Mutating a nanobody against Tieghemiomyces parasiticus ribonuclease H

The target, ribonuclease H from Tieghemiomyces parasiticus: MGNTKGYYRPRALTSAPKTLQVVYTDGMALRNGQADASGGVGVYFGPGDSRNISEPLKGARQTNQRAGLEAIKRAVESTPRNVPLRVRTDSSYAVGGLSDWGDRWESNGWTNSRGQPVANKDLFKEIGGLVKERTAPTTFEHVYAHRGSYGNQQAGNLARRGA

The starting nanobody, numbered sequentially along its chain: QVQLVETGGGLVQAGGSLRLSCAASGSISGLQLMGWFRQAPGKEREFVATINISNGRIYYADSVKGRFTISRDNGKNMVYLQMHSLKPEDTAIYYCAAFGVVGTGSGGPEDYWGQGTQVTVSS

Predicted starting complex, target first:
């Protein structure tokens, strides 16, 4: 009996279609704003997808904004570079930074309208770099949390478990 | 709230050329990306070409690079796909697609699709 074969994970029938990958992301921080805040990262590709993520947010800064951006980074990292990617999140902050404000920040040295460094610019720059290396488009869509889609609820559950 | 209408499909011999057009109307100010996907019989819909609305960045599927060109009429909300050196394997329904930034909540995602236009390449 051979045990040297690679493992075949169960096939998720809803695994990423090669034409467009939709992924839901969420981040949260328990006790957000307190010294002992604990962030969680949730990424949902579909039921039973081996790329689903439920992990604690790493690093010293434990905020819901950083958890949300980290979830997006992980979703981009987990998607083949040549498959169009559509990231759905209930974070208007993340969508704004990645869709509208990022180019302006890049051109002005990552400075906000008050003349100060853009918050979380390290994560925005990392995600932007990953997107630039892709050979298919990446888009970001804001979805509403209340009565949100099943996928957004699943990403939220994963983030909560990770925190 | 965005309507997409494709035109320009038809029958063409292998090696021939065809130009597809997509007219976008409605609430188009929120669109982030427009482009073309195709679906051959018995296959899943696949990415062909896209153009970013704000920065003009263009992507092509490997199977069409060098043969297809996507372009946009900035003033008229028209997106075009110029196809050259067509092959029988390019036969498919071609869909214009557009992707918005903000979802409408219970109204679904901001993914818009046209009804499609048939392209048939005979050998």
């Amino acid at each position: 009996m051979g045990n040297t074969k690679g493992y075949y994970r169960p096939r998720a029938l809803t695994s990423a279609p090669k034409t467009l990958q939709v992924v839901y992301t969420d981040g949260m921080a328990l006790r957000n704003g307190q010294a002992d805040a604990s962030g969680g990262v949730g990424v949902y590709f579909g039921p039973g997808d081996s790329r689903n993520i439920s992990e604690p947010l790493k690093g010293a800064r434990q905020t819901n904004q950083r958890a949300g951006l980290e979830a997006i980074k992980r979703a981009v990292e987990s998607t083949p570079r040549n498959v169009p990617l559509r990231v759905r999140t209930d974070s208007s902050y993340a969508v704004g930074g990645l869709s509208d404000w990022g180019d302006r920040w890049e051109s002005n040295g990552w400075t906000n309208s008050r003349g100060q460094p853009v918050a979380n610019k390290d994560l925005f720059k990392e995600i932007g770099g990953l997107v630039k290396e892709r050979t298919a488009p990446t888009t970001f869509e804001h979805v509403y949390a209340h009565r949100g889609s099943y996928g957004n609820q699943q990403a939220g559950n994963l983030a909560r478990r990770g925190a | 709230q965005v309507q997409l209408v494709e035109t320009g499909g038809g029958l063409v011999q292998a090696g021939g050329s065809l130009r597809l057009s997509c007219a976008a109307s409605g609430s188009i100010s929120g669109l982030q990306l427009m482009g073309w996907f195709r679906q051959a019989p018995g296959k899943e819909r696949e990415f062909v070409a896209t153009i970013n609305i704000s920065n003009g960045r263009i992507y092509y599927a490997d199977s069409v690079k060098g043969r297809f060109t996507i372009s946009r009429d900035n003033g008229k909300n028209m997106v075009y796909l110029q196809m050259h050196s067509l092959k029988p394997e390019d036969t498919a329904i071609y869909y214009c697609a557009a992707f918005g930034v903000v979802g409408t909540g219970s109204g679904g995602p901001e993914d818009y699709w046209g009804q499609g236009t048939q392209v048939t390449v005979s050998s």

Every structure and outcome described here was predicted by computer, and nothing was measured at the bench.

1. Mutating the binder's asparagine 55 to aspartate and tyrosine 59 to proline, both in CDR2, was predicted to diminish binding sharply. Tyr59 had rested against a target loop at Thr135, Ala136 and Pro137, while Asn55 had grazed the target's Asp103. The mutant could not be placed reliably. Proline may have removed useful packing and strained the backbone, and aspartate may have been repelled by Asp103. The starting sequence remained the template, the best design so far.

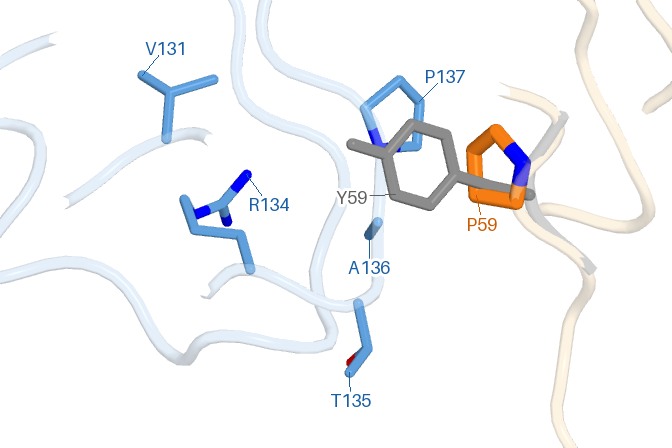
Tyrosine 59 to proline, overlaid on the template's pose near target Thr135 to Pro137, with the old side chain gray, the new one orange and target residues blue. In every panel, a dashed line is a polar contact in that particular model; the text follows the consensus of the predictions, so the two can differ.

2. The next design changed tyrosine 59 to phenylalanine and, in CDR3, glutamate 110 to leucine and aspartate 111 to glycine. It ranked far worse, with no dependable pose. In the template, Asp111 formed salt bridges with the target's Arg86 and Arg88, and Glu110 made backbone hydrogen bonds to target Arg86 and Glu141. Phenylalanine kept the ring at 59, so stripping negative charge from beside the arginines seemed the likelier cause, though it was not tested alone.

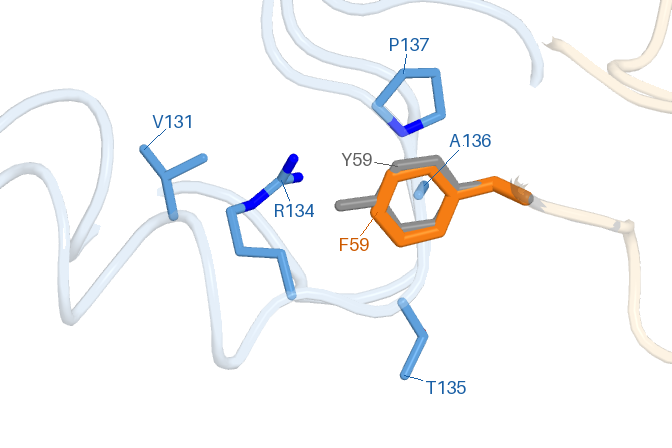
Tyrosine 59 to phenylalanine, overlaid on the template's pose near target Thr135, Ala136 and Pro137.

3. With leucine 33 to arginine in CDR1, plus glycine 103 to isoleucine and glutamate 110 to methionine in CDR3, the modelled interface deteriorated badly. Binder Leu33 had lain against the target's Pro137 and Thr139, and binder Gly103 had hydrogen-bonded, backbone to backbone, with target His142. No clear binding mode emerged. Arginine was plausibly a poor match for that largely nonpolar patch, although the other mutations also altered contacting residues.

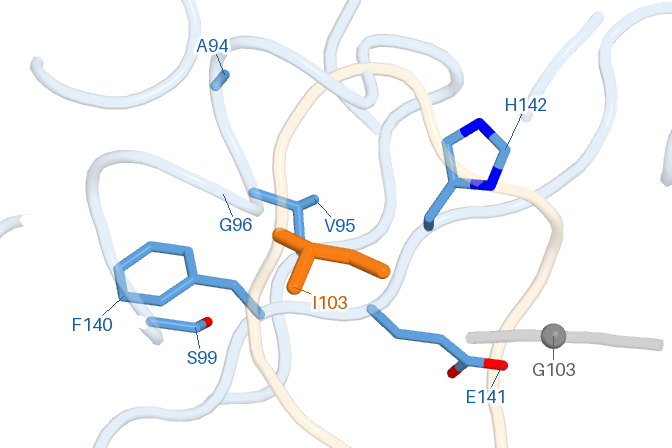
Glycine 103 to isoleucine, overlaid on the template's pose near target Ser99, Phe140, Glu141 and His142.

4. Two neighboring CDR3 mutations, valine 102 to serine and glycine 103 to tyrosine, ranked far worse. The binder's Val102 had leaned on the target's Tyr144, next to the backbone link between binder Gly103 and target His142. Serine offered less nonpolar surface, and tyrosine may have crowded that link, but the pose was too uncertain to confirm either idea.

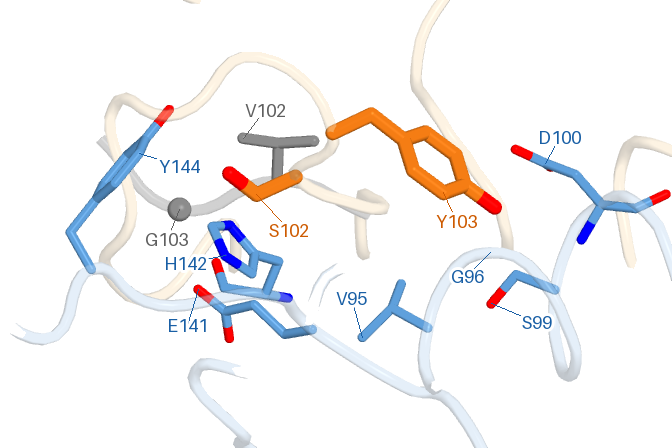
Glycine 103 to tyrosine and valine 102 to serine, overlaid on the template's pose near target His142 and Tyr144.

5. Changing leucine 33 to phenylalanine and CDR3's valine 101 to isoleucine was predicted to diminish binding greatly. The template's Leu33 sat on target Pro137 and Thr139, and its Val101 shared a backbone hydrogen bond with target His142. Both replacements were hydrophobic but larger, so the lack of a credible pose may have reflected limited room along this target strand.

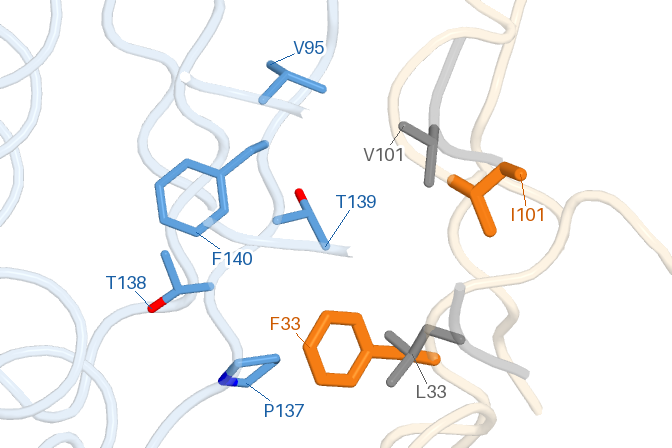
Leucine 33 to phenylalanine and valine 101 to isoleucine, with target Pro137 to Phe140.

6. A design combining leucine 33 to valine, tyrosine 59 to leucine and, in CDR3, phenylalanine 99 to leucine ranked worse. The binder's Val33 and Leu59 kept their predecessors' partners, but Leu99 only brushed target Arg86 and Thr139, whereas Phe99 had packed against target Leu20 and Arg86. The nanobody shifted, gaining packing on the target's Lys18, Lys132 and Ala136. It lost hydrogen bonds from its Gln32, Gly100 and Val101 to the target's Ser99, Arg86 and His142, respectively. Three smaller side chains together may have loosened the fit.

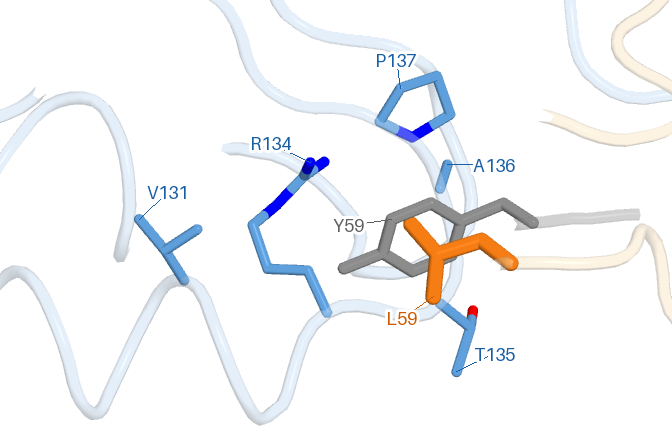
Tyrosine 59 to leucine, with target Thr135, Ala136 and Pro137.

7. When CDR3's glycine 100 was changed to valine and glycine 105 to threonine, the modelled interface deteriorated severely. Binder Gly100 had made a backbone hydrogen bond to the target's Arg86, and Gly105 had scarcely reached target Tyr144. The complex no longer had a well-defined pose. Glycine permits backbone angles that branched residues resist, so the loop may have been unable to keep its shape.

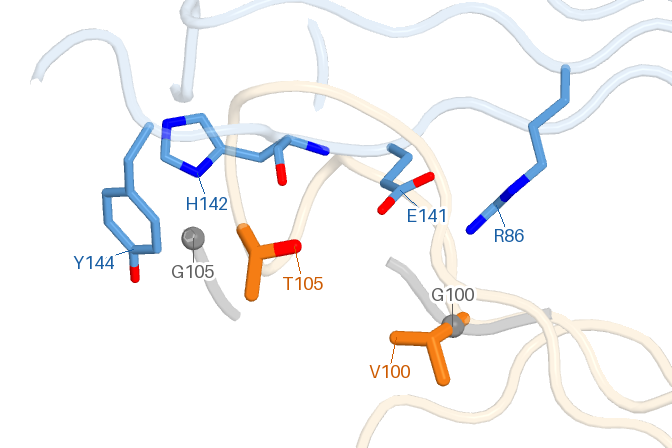
Glycine 105 to threonine and glycine 100 to valine, overlaid on the template's pose near target Arg86 and Tyr144.

8. Serine 54 to arginine in CDR2, together with glycine 105 to serine and glycine 108 to asparagine in CDR3, was predicted to boost binding. Binder position 54, previously without a stable partner, now formed a salt bridge with Asp100 on a target helix. Ser105 went from grazing the target's Tyr144 to making a backbone hydrogen bond with its Arg147, and the binder's framework Phe47 added packing on target Ala136. Position 108 still made no lasting contact. New polar links on both sides of the site probably helped, and this design became the template.

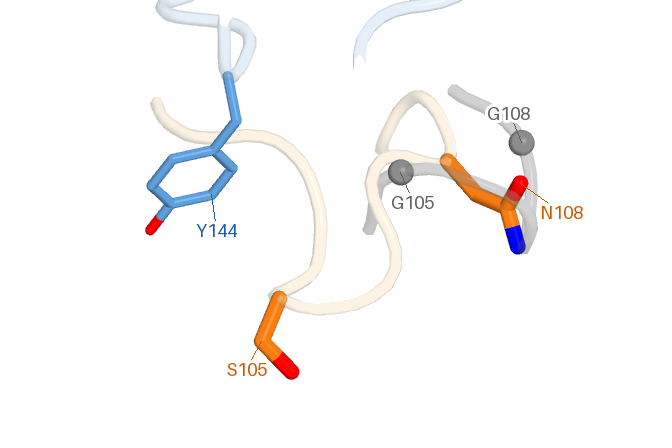
Glycine 105 to serine and glycine 108 to asparagine near target Tyr144, with the earlier binder overlaid on the mutant's pose.

9. Phenylalanine 99 to leucine, paired with glycine 100 to asparagine, ranked far worse than the new template and gave no trustworthy pose. The binder's Phe99 had covered target Leu20 and Arg86, and its Gly100 backbone had bonded to the same arginine. Both designs that replaced Gly100 had now fared badly, hinting that this spot left little room for a side chain, though each carried a second mutation.

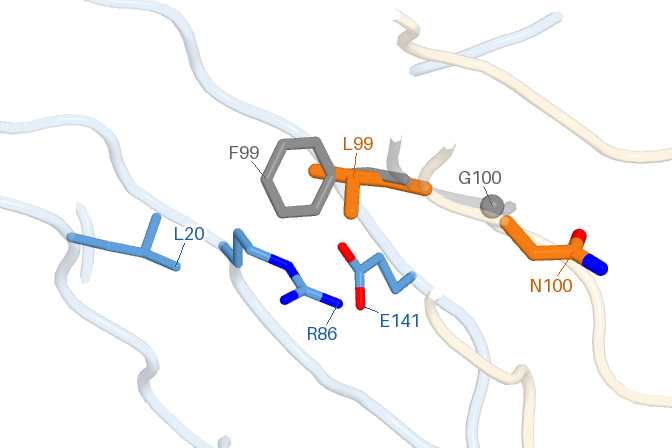
Phenylalanine 99 to leucine and glycine 100 to asparagine, with target Leu20, Arg86 and Glu141.

10. Mutating CDR2's asparagine 52 to glutamate and CDR3's glycine 103 to lysine improved the modelled interface. Binder Glu52 just reached the target's Thr138, where asparagine had made no persistent contact, and Lys103 gave up glycine's backbone bond to target His142. The pose shifted, bringing framework Phe37 onto target Leu20, while the binder's Gln32, Phe47 and Gly100 lost hydrogen bonds to the target's Ser99, Lys18 and Arg86, respectively. These contacts did not explain the gain, but they showed that position 103 could accept a side chain. Both mutations were carried forward.

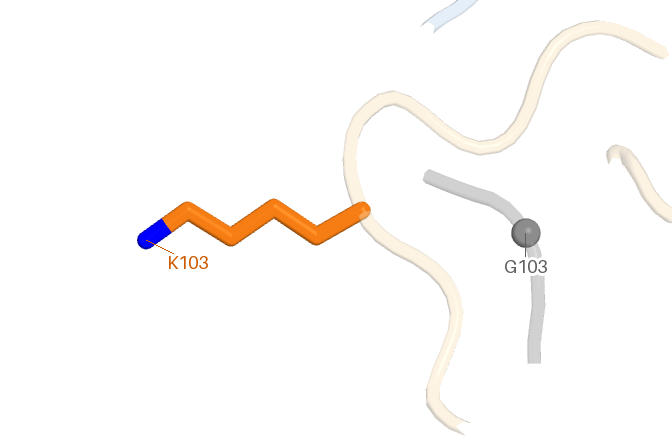
Glycine 103 to lysine, with the earlier binder overlaid on the mutant's pose and no target residue near enough to draw.

11. The combination of leucine 33 to histidine, arginine 54 to serine and asparagine 108 to glutamate was predicted to diminish binding. Binder His33 kept leucine's packing and added a hydrogen bond to the backbone of target Thr138, while Glu108, like asparagine, made only glancing contact. Ser54 lost the salt bridge to target Asp100 and merely skimmed Asp103. In the shifted pose, binder Phe99 moved from target Arg86 to Pro137 and Thr139, and binder Val102 gained a backbone bond to target His142. The lost charge pair may have outweighed these additions.

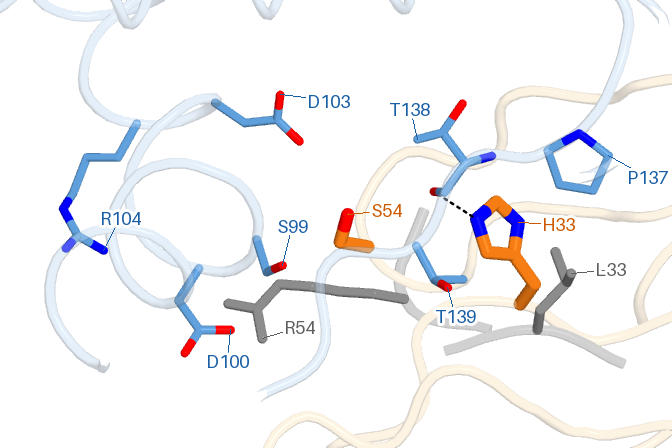
Leucine 33 to histidine and arginine 54 to serine, with target Asp100, Asp103 and Pro137 to Thr139.

12. Arginine 54 to aspartate with aspartate 111 to glutamate ranked far worse, leaving the binder's placement unresolved. In the template, Arg54 paired with the target's Asp100, and Asp111 with its Arg86. Reversing the charge at 54 probably turned attraction into repulsion, while glutamate kept the charge at 111 but may have been too long.

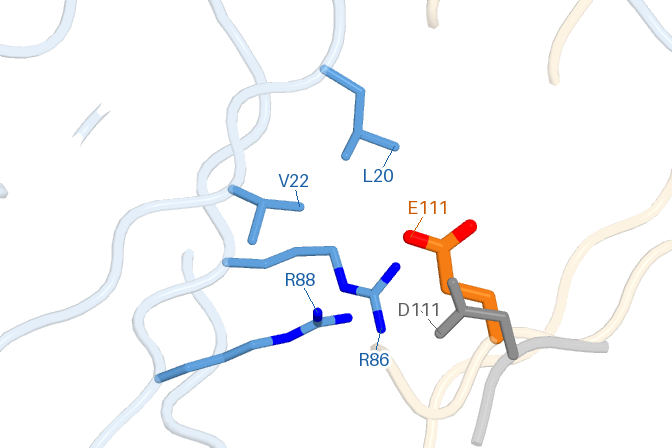
Aspartate 111 to glutamate, overlaid on the template's pose near target Arg86 and Arg88.

13. After glycine 107 to glutamate and aspartate 111 to isoleucine, both in CDR3, predicted binding was essentially unchanged. The pose, however, was different. Binder Glu107 traded glycine's backbone bond with target Tyr144 for a salt bridge to Arg88, plus packing and a hydrogen bond with Tyr24. Binder Ile111 lost the bridge to target Arg86, settling against Pro17, Lys18, Thr19 and Pro84 and bonding to the Lys18 backbone. The new contacts apparently only offset the old, and the template was retained.

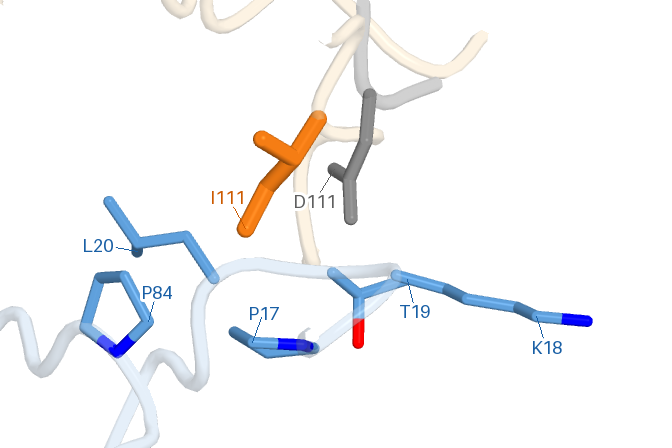
Aspartate 111 to isoleucine near target Pro17 to Leu20 and Pro84, with the earlier binder overlaid on the mutant's pose.

14. With tyrosine 59 to asparagine and CDR3's threonine 104 to valine, the modelled interface deteriorated drastically, and no convincing pose was found. Binder Tyr59 had spanned the target's Thr135 to Pro137, and binder Thr104 had made a backbone hydrogen bond to target Tyr144. Valine resembles threonine in shape, so the loss of the broad ring at 59 was the more obvious suspect, though an unproven one.

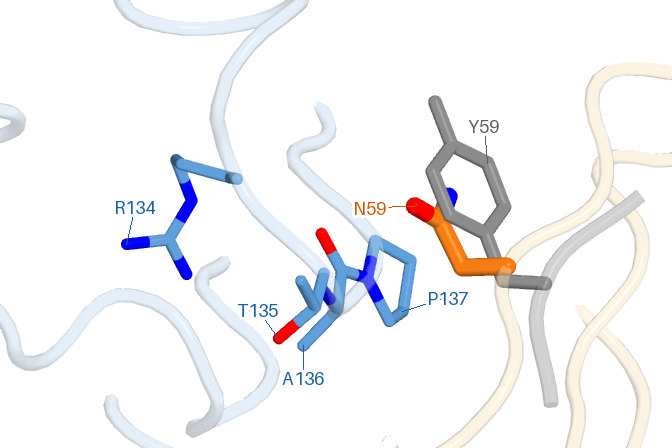
Tyrosine 59 to asparagine, with target Arg134 to Pro137.

15. A design carrying methionine 34 to leucine in CDR1, with phenylalanine 99 to leucine and serine 106 to aspartate in CDR3, ranked better. Where serine had hardly touched the target's Arg147, binder Asp106 formed a salt bridge and a backbone hydrogen bond with it and packed on target Tyr144. The binder's Ser105 also gained a backbone bond to Tyr144. Position 34 stayed out of contact, and Leu99 only brushed target Leu20 and Arg86. The binder's Phe37 and Thr50 lost packing on target Leu20 and Pro137, respectively, and its Arg54 lost the bridge to target Asp100. Asp106 was the likeliest source of the gain, which also showed that Leu99, present in designs 6 and 9, could be tolerated. This became the template.

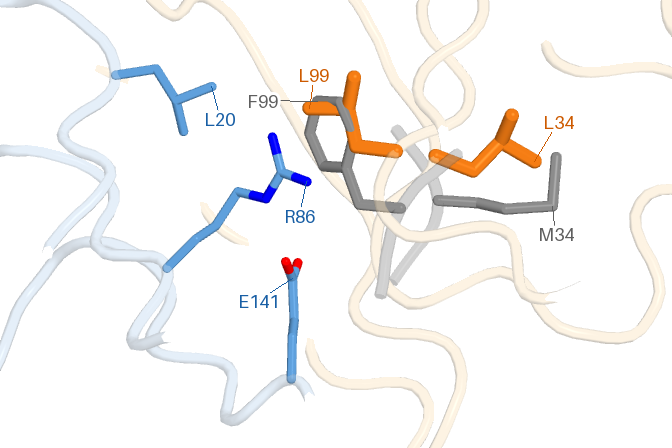
Phenylalanine 99 to leucine and methionine 34 to leucine, with target Leu20, Arg86 and Glu141.

16. Leucine 33 to histidine plus glutamate 52 to arginine was predicted to diminish binding steeply. Binder His33 again bonded to the backbone of target Thr138, but kept only Pro137 of leucine's two packing partners. Binder Arg52 bridged to target Asp103, where glutamate had only grazed Thr138. As the pose shifted, binder Arg54 left target Ser99 and regained Asp100, while binder Ser105 and Asp106 lost their contacts with target Tyr144. Extra salt bridges to the helix seemed to come at the expense of CDR3's hold, and the template stood.

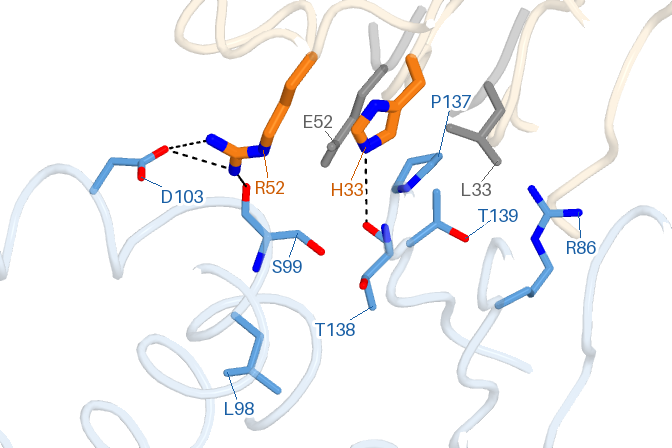
Leucine 33 to histidine and glutamate 52 to arginine, with target Asp103 and Pro137 to Thr139.

Design 15 was the best overall, ranking far better than the start with a confidently modelled interface. It carried the mutations of designs 8, 10 and 15: QVQLVETGGGLVQAGGSLRLSCAASGSISGLQLLGWFRQAPGKEREFVATIEIRNGRIYYADSVKGRFTISRDNGKNMVYLQMHSLKPEDTAIYYCAALGVVKTSDGNPEDYWGQGTQVTVSS

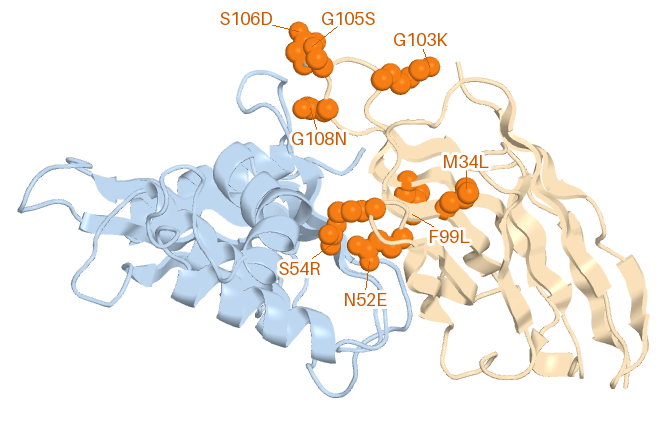
The whole final complex, with the target pale blue, the binder pale orange and side chains that differ from the start as orange spheres.

The predictions favored a binder with nonpolar packing in the middle of the site and complementary charges around it. In the best design, the binder's Leu33, Phe47 and aromatic Tyr59 enclosed the target's Pro137, and its Gln32 bonded to the backbone of target Phe140. Acidic side chains at binder positions 106 and 111 met target Arg147 and Arg86, while a basic one, Arg54, met target Asp103. Small polar residues at binder 105 and 108 hydrogen-bonded with target Tyr144, and binder Pro109 rested on target Glu141 and Val143.

The predictions disfavored designs that replaced the binder's Leu33, Tyr59, Gly100 or Glu110, removed the positive charge at 54, or added salt bridges while pulling CDR3 away from the target's Tyr144. Because every mutation was tested alongside others, these preferences remain inferences about each position.